The target is a helicase associated domain-containing protein from Streptomyces, and the sequence used here may be just one domain of it.

Target sequence: MGQQWMLENVLELSPAGEDERPVKRTQADKWALNMEAAAQFHQREGHLNVLRKHVELLDGGEDQAMKLGMFVDNARQRADKLAPERHEALSALGMCWA

Starting nanobody: QVQLVESGGRLVQTGGSLRLSCAASGDTSSIFRMGWFRQAPGKEREFVAAILVPINYPYYADSVAGRFTISRDNAKNTVALQMNSLKPEDTAIYYCAAKGRLPGGRYSNYWGQGTQVTVSS

Structure prediction before any mutation:
Amino acid sequence: MGQQWMLENVLELSPAGEDERPVKRTQADKWALNMEAAAQFHQREGHLNVLRKHVELLDGGEDQAMKLGMFVDNARQRADKLAPERHEALSALGMCWA
Amino acid sequence: QVQLVESGGRLVQTGGSLRLSCAASGDTSSIFRMGWFRQAPGKEREFVAAILVPINYPYYADSVAGRFTISRDNAKNTVALQMNSLKPEDTAIYYCAAKGRLPGGRYSNYWGQGTQVTVSS
Repeated sequence: MGQQWMLENVLELSPAGEDERPVKRTQADKWALNMEAAAQFHQREGHLNVLRKHVELLDGGEDQAMKLGMFVDNARQRADKLAPERHEALSALGMCWA
Repeated sequence: QVQLVESGGRLVQTGGSLRLSCAASGDTSSIFRMGWFRQAPGKEREFVAAILVPINYPYYADSVAGRFTISRDNAKNTVALQMNSLKPEDTAIYYCAAKGRLPGGRYSNYWGQGTQVTVSS
């Protein structure tokens, strides 16, 4: 049985050890941070027509650069797989699903 | 310029319920997100629950989903955290937290003093 021969294209494999630490809220935090970025953009611009490469900066005290353009584009591509409450939240922020 | 005051923390038994409250004052029209974090001794502060204020969108950490419910009274700028089916691992200092908008597209984070919740076995 081979060990460590998941070879690679030596792309970053997620280290299992760090996922074992008590960071269970990380998944909710990532979605939440992107939703904060989306709401921030909408509050400023009045819409959610975000360029794919757009990065939204969240914090004045801690810089969190959110790839909001990618987030919105990915959500659009997977619209039929989003939980209903997530779909409704993005729609309320002016999401264009087409 | 946002001040947060928590209340409601106390000792409860496993399986019990408790309601925390947080009142915001000051420049409350700038508040974008309100919610709760907690910190147990020897652990990192962790997210519990929050509401995105503009769209009244609640969200929760996986560890509390289905047991805790966050609600907000817009007229009073108050959030509440209803905690049901409490477990000893919920023992922590619970902090109210708010993110407020600043001029120039910046944001600031505000924290309350914390309220102790202790769940006995």

The site centres on a helical stretch of the target from Trp31 to Arg44. It also takes in helical Ala89, Ala92 and Leu93, a loop running from Glu20 to Asp29, and loop residues Leu58 and Asp59. The nanobody meets it with its framework and its three variable loops, CDR1 to CDR3. Residues are numbered sequentially along each chain, not by an antibody scheme.

All structures and binding effects described here are computed, not measured. Each candidate is made from and compared with the template, the best design so far.

What does Tyr57Asn do in CDR2, where the binder's tyrosine rests against target Ala89? It is expected to hurt badly. No reliable binding pose emerges, which suggests that a short, polar asparagine cannot cover this nonpolar spot as the ring does.

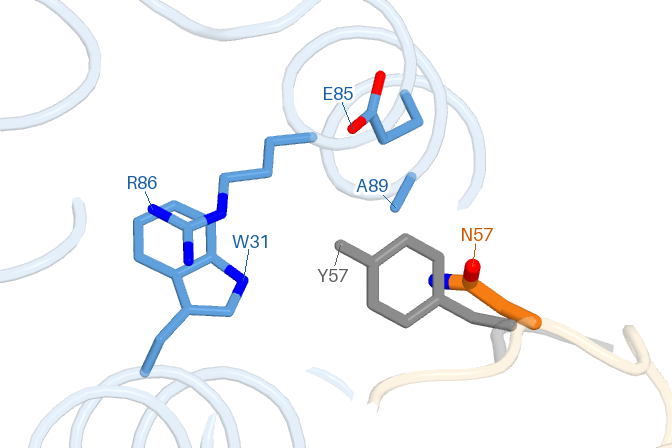
Tyr57Asn, overlaid on the earlier pose near target Trp31 and Ala89, with the old side chain gray, the new one orange and target residues blue. Only one of the repeated predictions is pictured each time, with dashes for its possible hydrogen bonds; only those that persist from model to model count as bonds in the text.

How do Arg101Leu and Tyr107Phe fare together in CDR3, where the arginine grazes target Gln43 and the tyrosine lies against Gln40? Computed binding goes up sharply, and this candidate becomes the template. In a shifted pose, both new side chains pack against target Gln43 and Arg44, and Phe107 also covers Gln40. Nonpolar groups probably suit the carbon stems of these polar residues, and losing a positive charge near Arg44 may help, but neither edit can be credited alone.

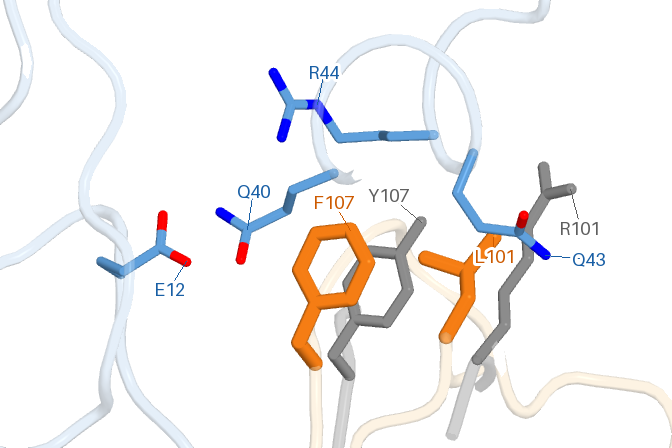
Arg101Leu and Tyr107Phe near target Gln40, Gln43 and Arg44, with the old binder overlaid on the new pose.

What follows from Arg33Gln in CDR1, where the arginine forms salt bridges with target Glu36 and Asp59? The candidate ranks far worse. The binder moves, the glutamine settles against target Trp5, and binder Tyr59 loses its hydrogen bond to Glu36. A neutral amide cannot pair charges with those acids, which likely removes an anchor.

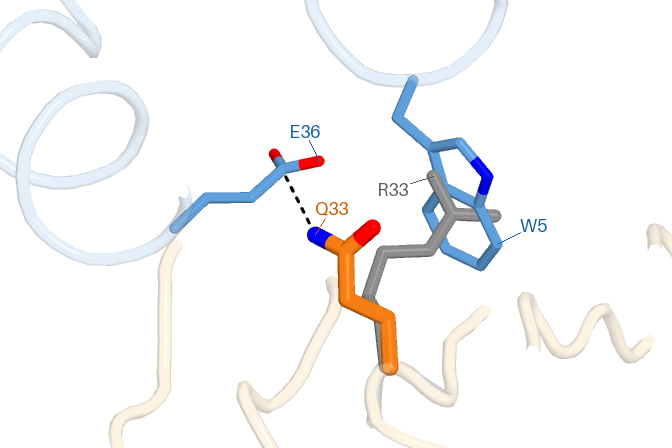
Arg33Gln with target Trp5 and Glu36, the old binder overlaid on the new pose.

Binder Phe107 lies across target Gln40, Gln43 and Arg44, so what comes of Phe107His? The predicted effect is strongly negative. The pose changes, and the histidine sits against target Asp59 instead. A smaller, more polar ring seems a poor cover for this part of the helix.

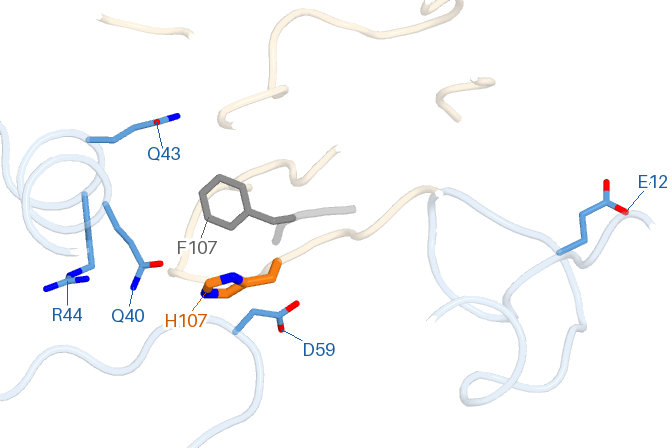
Phe107His with target Gln40, Gln43, Arg44 and Asp59.

What about Ile55Leu in CDR2, where the isoleucine touches target Ala92 and Leu93? Computed binding drops steeply, and the binder has no dependable pose. The two side chains share size and nonpolar character, so the position of isoleucine's branch may matter, either for fit or for the shape of the loop.

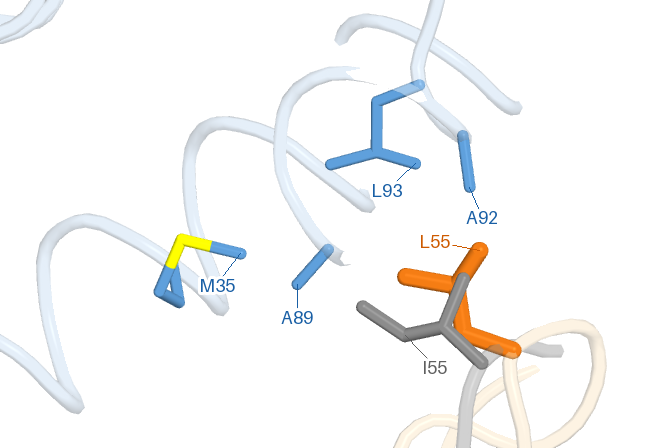
Ile55Leu near target Met35, Ala89, Ala92 and Leu93.

Where does Phe32Asn lead, given that this CDR1 ring lies on target Ala39, Gln40 and Gln43? It is expected to hurt greatly, leaving no convincing pose. Alanine's small side chain leaves room on the helix for a broad ring, a space asparagine probably cannot fill.

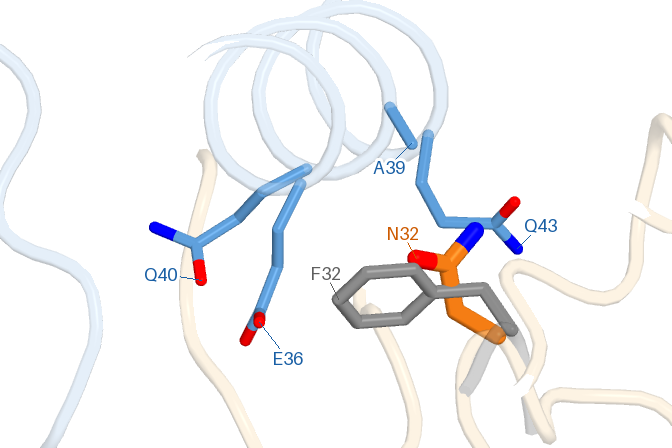
Phe32Asn, overlaid on the earlier pose beside target Ala39, Gln40 and Gln43.

How does Asn109Ala do in CDR3, where the asparagine only brushes target Asp59? This candidate ranks much worse. The alanine makes no lasting target contact, the pose shifts, and binder Lys99 comes to rest against Asp59. The loss of so light a contact does not explain so large an effect.

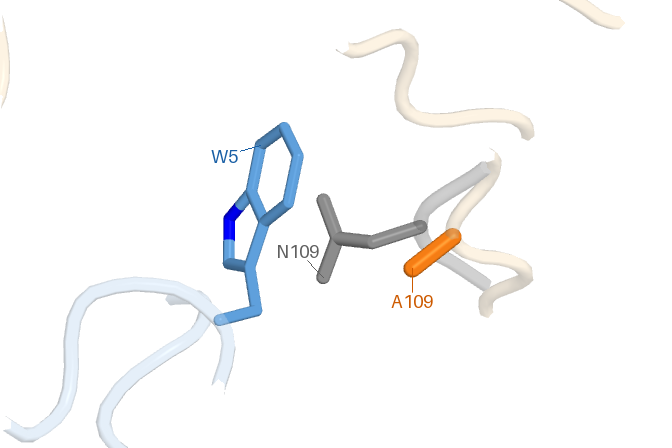
Asn109Ala with target Trp5, the old binder overlaid on the new pose.

What happens with Pro54Lys in CDR2, where the proline just reaches target Gln43? The predicted effect is positive, and the edit joins the template. The lysine hydrogen-bonds to Gln43, as does the backbone of binder Ser30, while binder Arg33 packs against target Glu36. Lysine's length and its ability to donate hydrogen bonds plausibly suit this polar part of the helix.

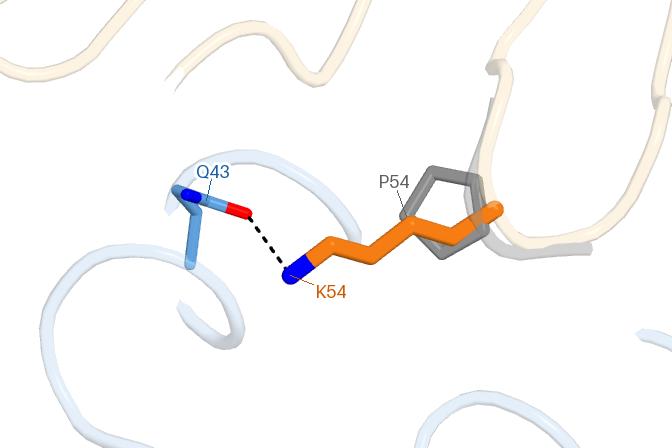
Pro54Lys beside target Gln43.

Binder Tyr59, in CDR2, lies against target Ala32 and Glu36 and hydrogen-bonds to the latter, so what does Tyr59Trp bring? Computed binding goes down. The tryptophan keeps the Ala32 contact but loses Glu36, and as the pose shifts, binder Asp62 gives up a backbone hydrogen bond with target Gln27. The bulkier ring apparently cannot reproduce the placement of tyrosine's hydroxyl.

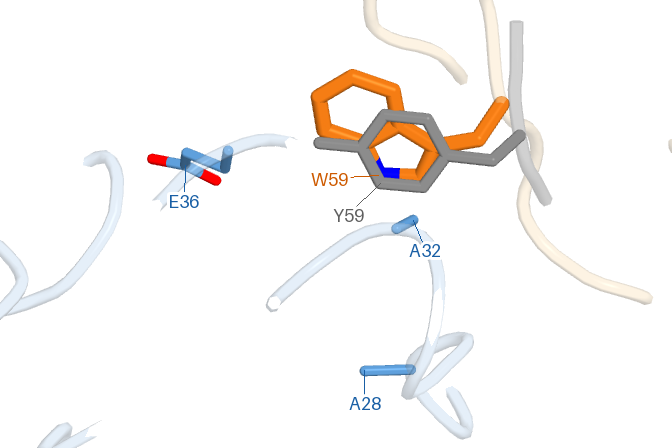
Tyr59Trp with target Ala28, Ala32 and Glu36.

What is the effect of Arg33Ile, with the binder's arginine now both packed against target Glu36 and salt-bridged to it? The candidate falls far behind the template. In an altered pose, the isoleucine touches target Trp5 and Glu36 but has no charge to offer. Taken with the glutamine result, this points to a need for a long, positive side chain.

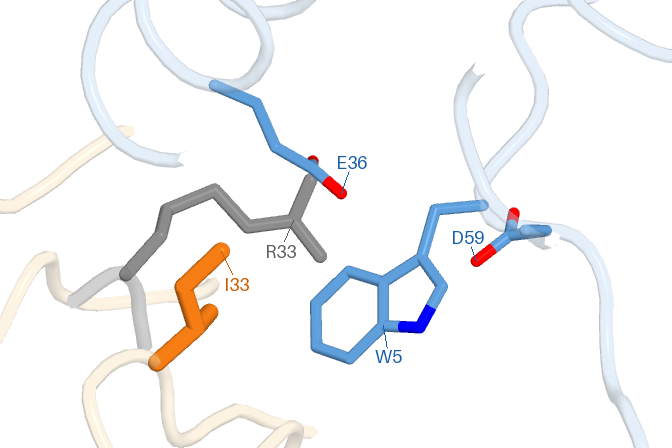
Arg33Ile with target Trp5, Glu36 and Asp59.

How does Asn109Asp turn out, when the binder's asparagine skims target Glu18, Asp19 and Asp59? The predicted effect is large and negative. The aspartate finds no stable contact, and the displaced binder loses the backbone hydrogen bond between its Arg45 and target Lys24. Repulsion from the acids may contribute, but neutral alanine also does poorly, so the amide itself may help position CDR3.

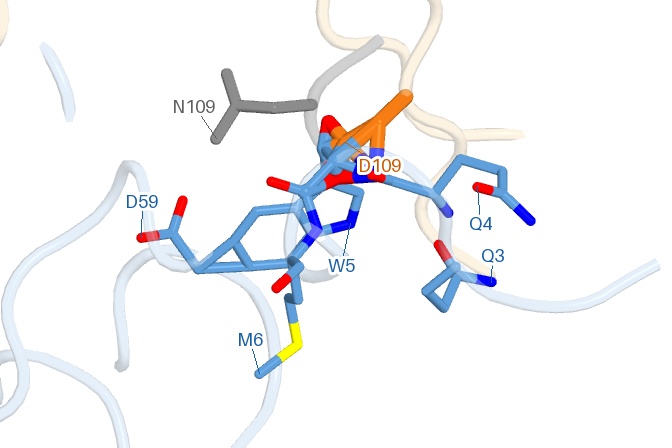
Asn109Asp with target Gln3, Gln4, Trp5, Met6 and Asp59.

What does Ser108Ala do in CDR3, where the serine hydrogen-bonds to target Glu18? It is expected to help, and the template takes it on. The alanine has no persistent target contact, but binder Asn109 now hydrogen-bonds to Asp59 and binder Lys54 packs against His42, while binder Lys99 loses a salt bridge with Glu36. The benefit looks indirect, perhaps because the loop settles better without its tie to Glu18.

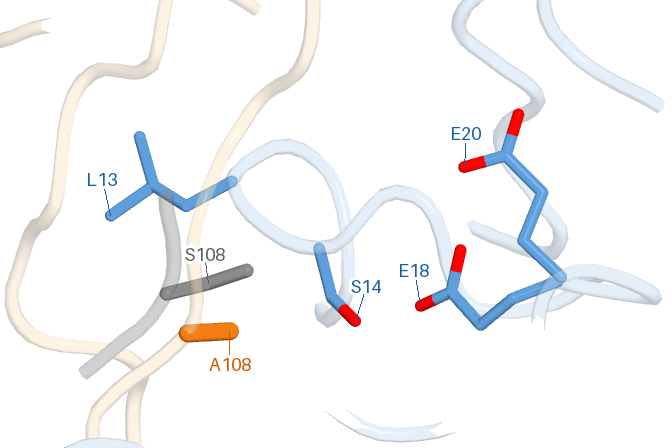
Ser108Ala near target Leu13, Ser14, Glu18 and Glu20.

With binder Ile55 resting on target Leu93, what results from Ile55Arg? Computed binding falls a long way, and no pose can be trusted. A long, charged side chain is an unlikely match for this nonpolar patch, and since leucine also fares badly, the requirement probably includes isoleucine's particular shape.

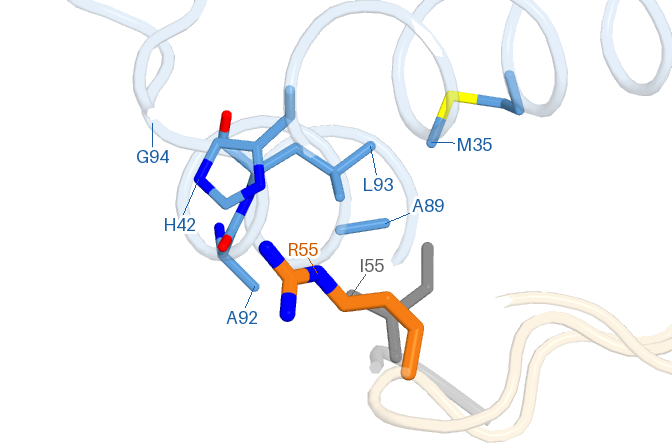
Ile55Arg, overlaid on the earlier pose near target Ala89, Ala92 and Leu93.

How does Phe107Thr compare, replacing the binder ring that spans target Gln40, Gln43 and Arg44? It ranks far worse. The threonine touches target Asp59 and hydrogen-bonds to the backbone of Gly60, while the shifted pose costs binder Arg33 its salt bridge with Asp59. Like histidine, threonine leaves the helix, suggesting that a large, nonpolar ring holds CDR3 there.

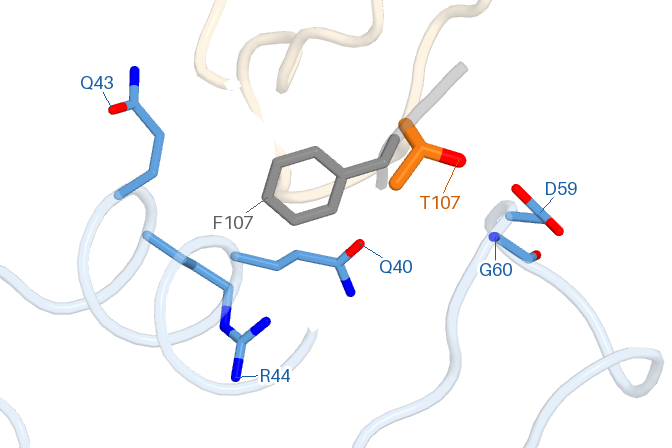
Phe107Thr with target Gln40, Gln43, Arg44, Asp59 and Gly60.

What comes of Tyr59Arg, where the binder's tyrosine contacts target Ala32 and Glu36 and hydrogen-bonds to that glutamate? It is expected to hurt severely. The arginine keeps Ala32 and forms a salt bridge with Glu36, but the binder moves, parting its Phe32 from target Ala39 and its Arg33 from Asp59. As with tryptophan, the likely lesson is that tyrosine's ring and hydroxyl fit here as a unit.

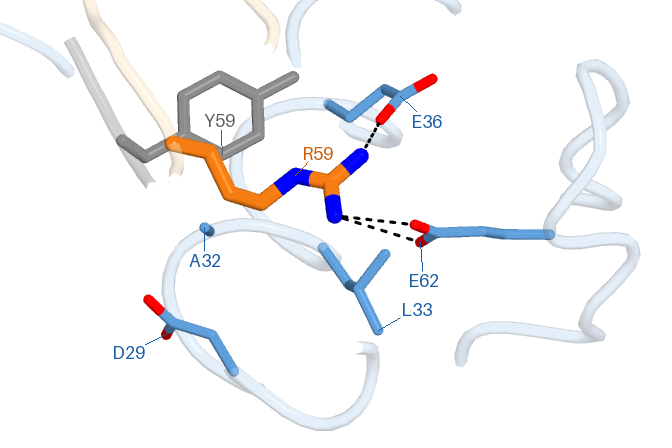
Tyr59Arg with target Asp29, Ala32 and Glu36.

What do Lys99His and Tyr110Ile do together in CDR3, where the lysine hydrogen-bonds to target Gln40 and salt-bridges to Asp59, and the tyrosine has no regular target contact? The predicted effect is negative. The histidine merely rests against Asp59, and the isoleucine makes no lasting contact either. The pose shifts, bringing binder Arg33 near the like charge of target Arg25 and breaking framework contacts with target Lys24. Losing lysine's charge is a plausible cause, though the two edits cannot be separated.

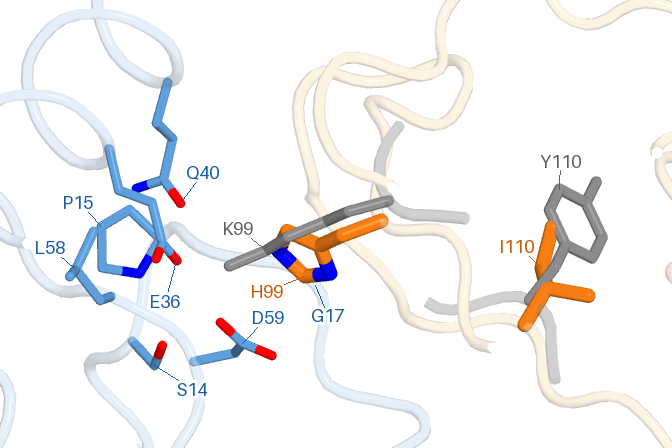
Lys99His and Tyr110Ile with target Glu36, Gln40, Leu58 and Asp59.

The best design overall carries Pro54Lys, Arg101Leu, Tyr107Phe and Ser108Ala. It ranks far better than the starting nanobody, and its interface is predicted with confidence.

Final sequence: QVQLVESGGRLVQTGGSLRLSCAASGDTSSIFRMGWFRQAPGKEREFVAAILVKINYPYYADSVAGRFTISRDNAKNTVALQMNSLKPEDTAIYYCAAKGLLPGGRFANYWGQGTQVTVSS

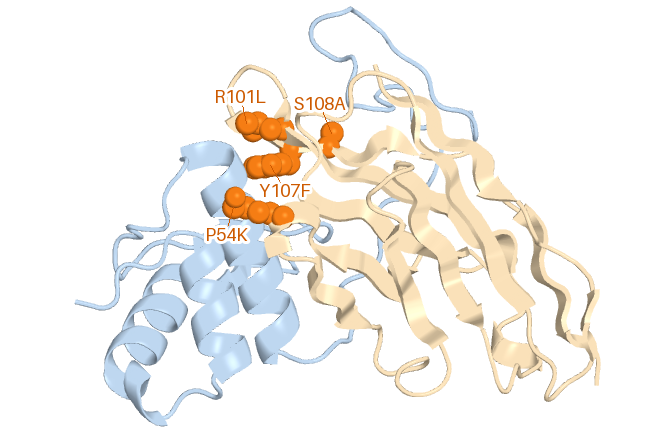
The final complex, with the target pale blue, the binder pale orange and the side chains that differ from the start as orange spheres.

The predictions favor a binder that covers the target's central helix with rings and nonpolar side chains: Phe32 over Ala39, Gln40 and Gln43, and Leu101 with Phe107 over Gln43 and Arg44. Binder Tyr57 covers target Ala32 and Met35, Tyr59 presents its hydroxyl to Glu36, and Ile55 supplies a branched, nonpolar fit against Leu93.

The target's acids call for positive partners, with Arg33 reaching Glu36 and Asp59, and Lys99 probably supporting it at Asp59. At the margins, the predictions prefer lysine at binder position 54, alanine at 108 and asparagine at 109. The unedited framework holds the target loop from Val23 to Ala28, partly through backbone hydrogen bonds.

They disfavor replacing the contact rings with small or polar residues, removing the charge at binder position 33, and reshaping Ile55 or Tyr59. A new hydrogen bond or salt bridge is not expected to pay off when it comes at the cost of the surrounding fit.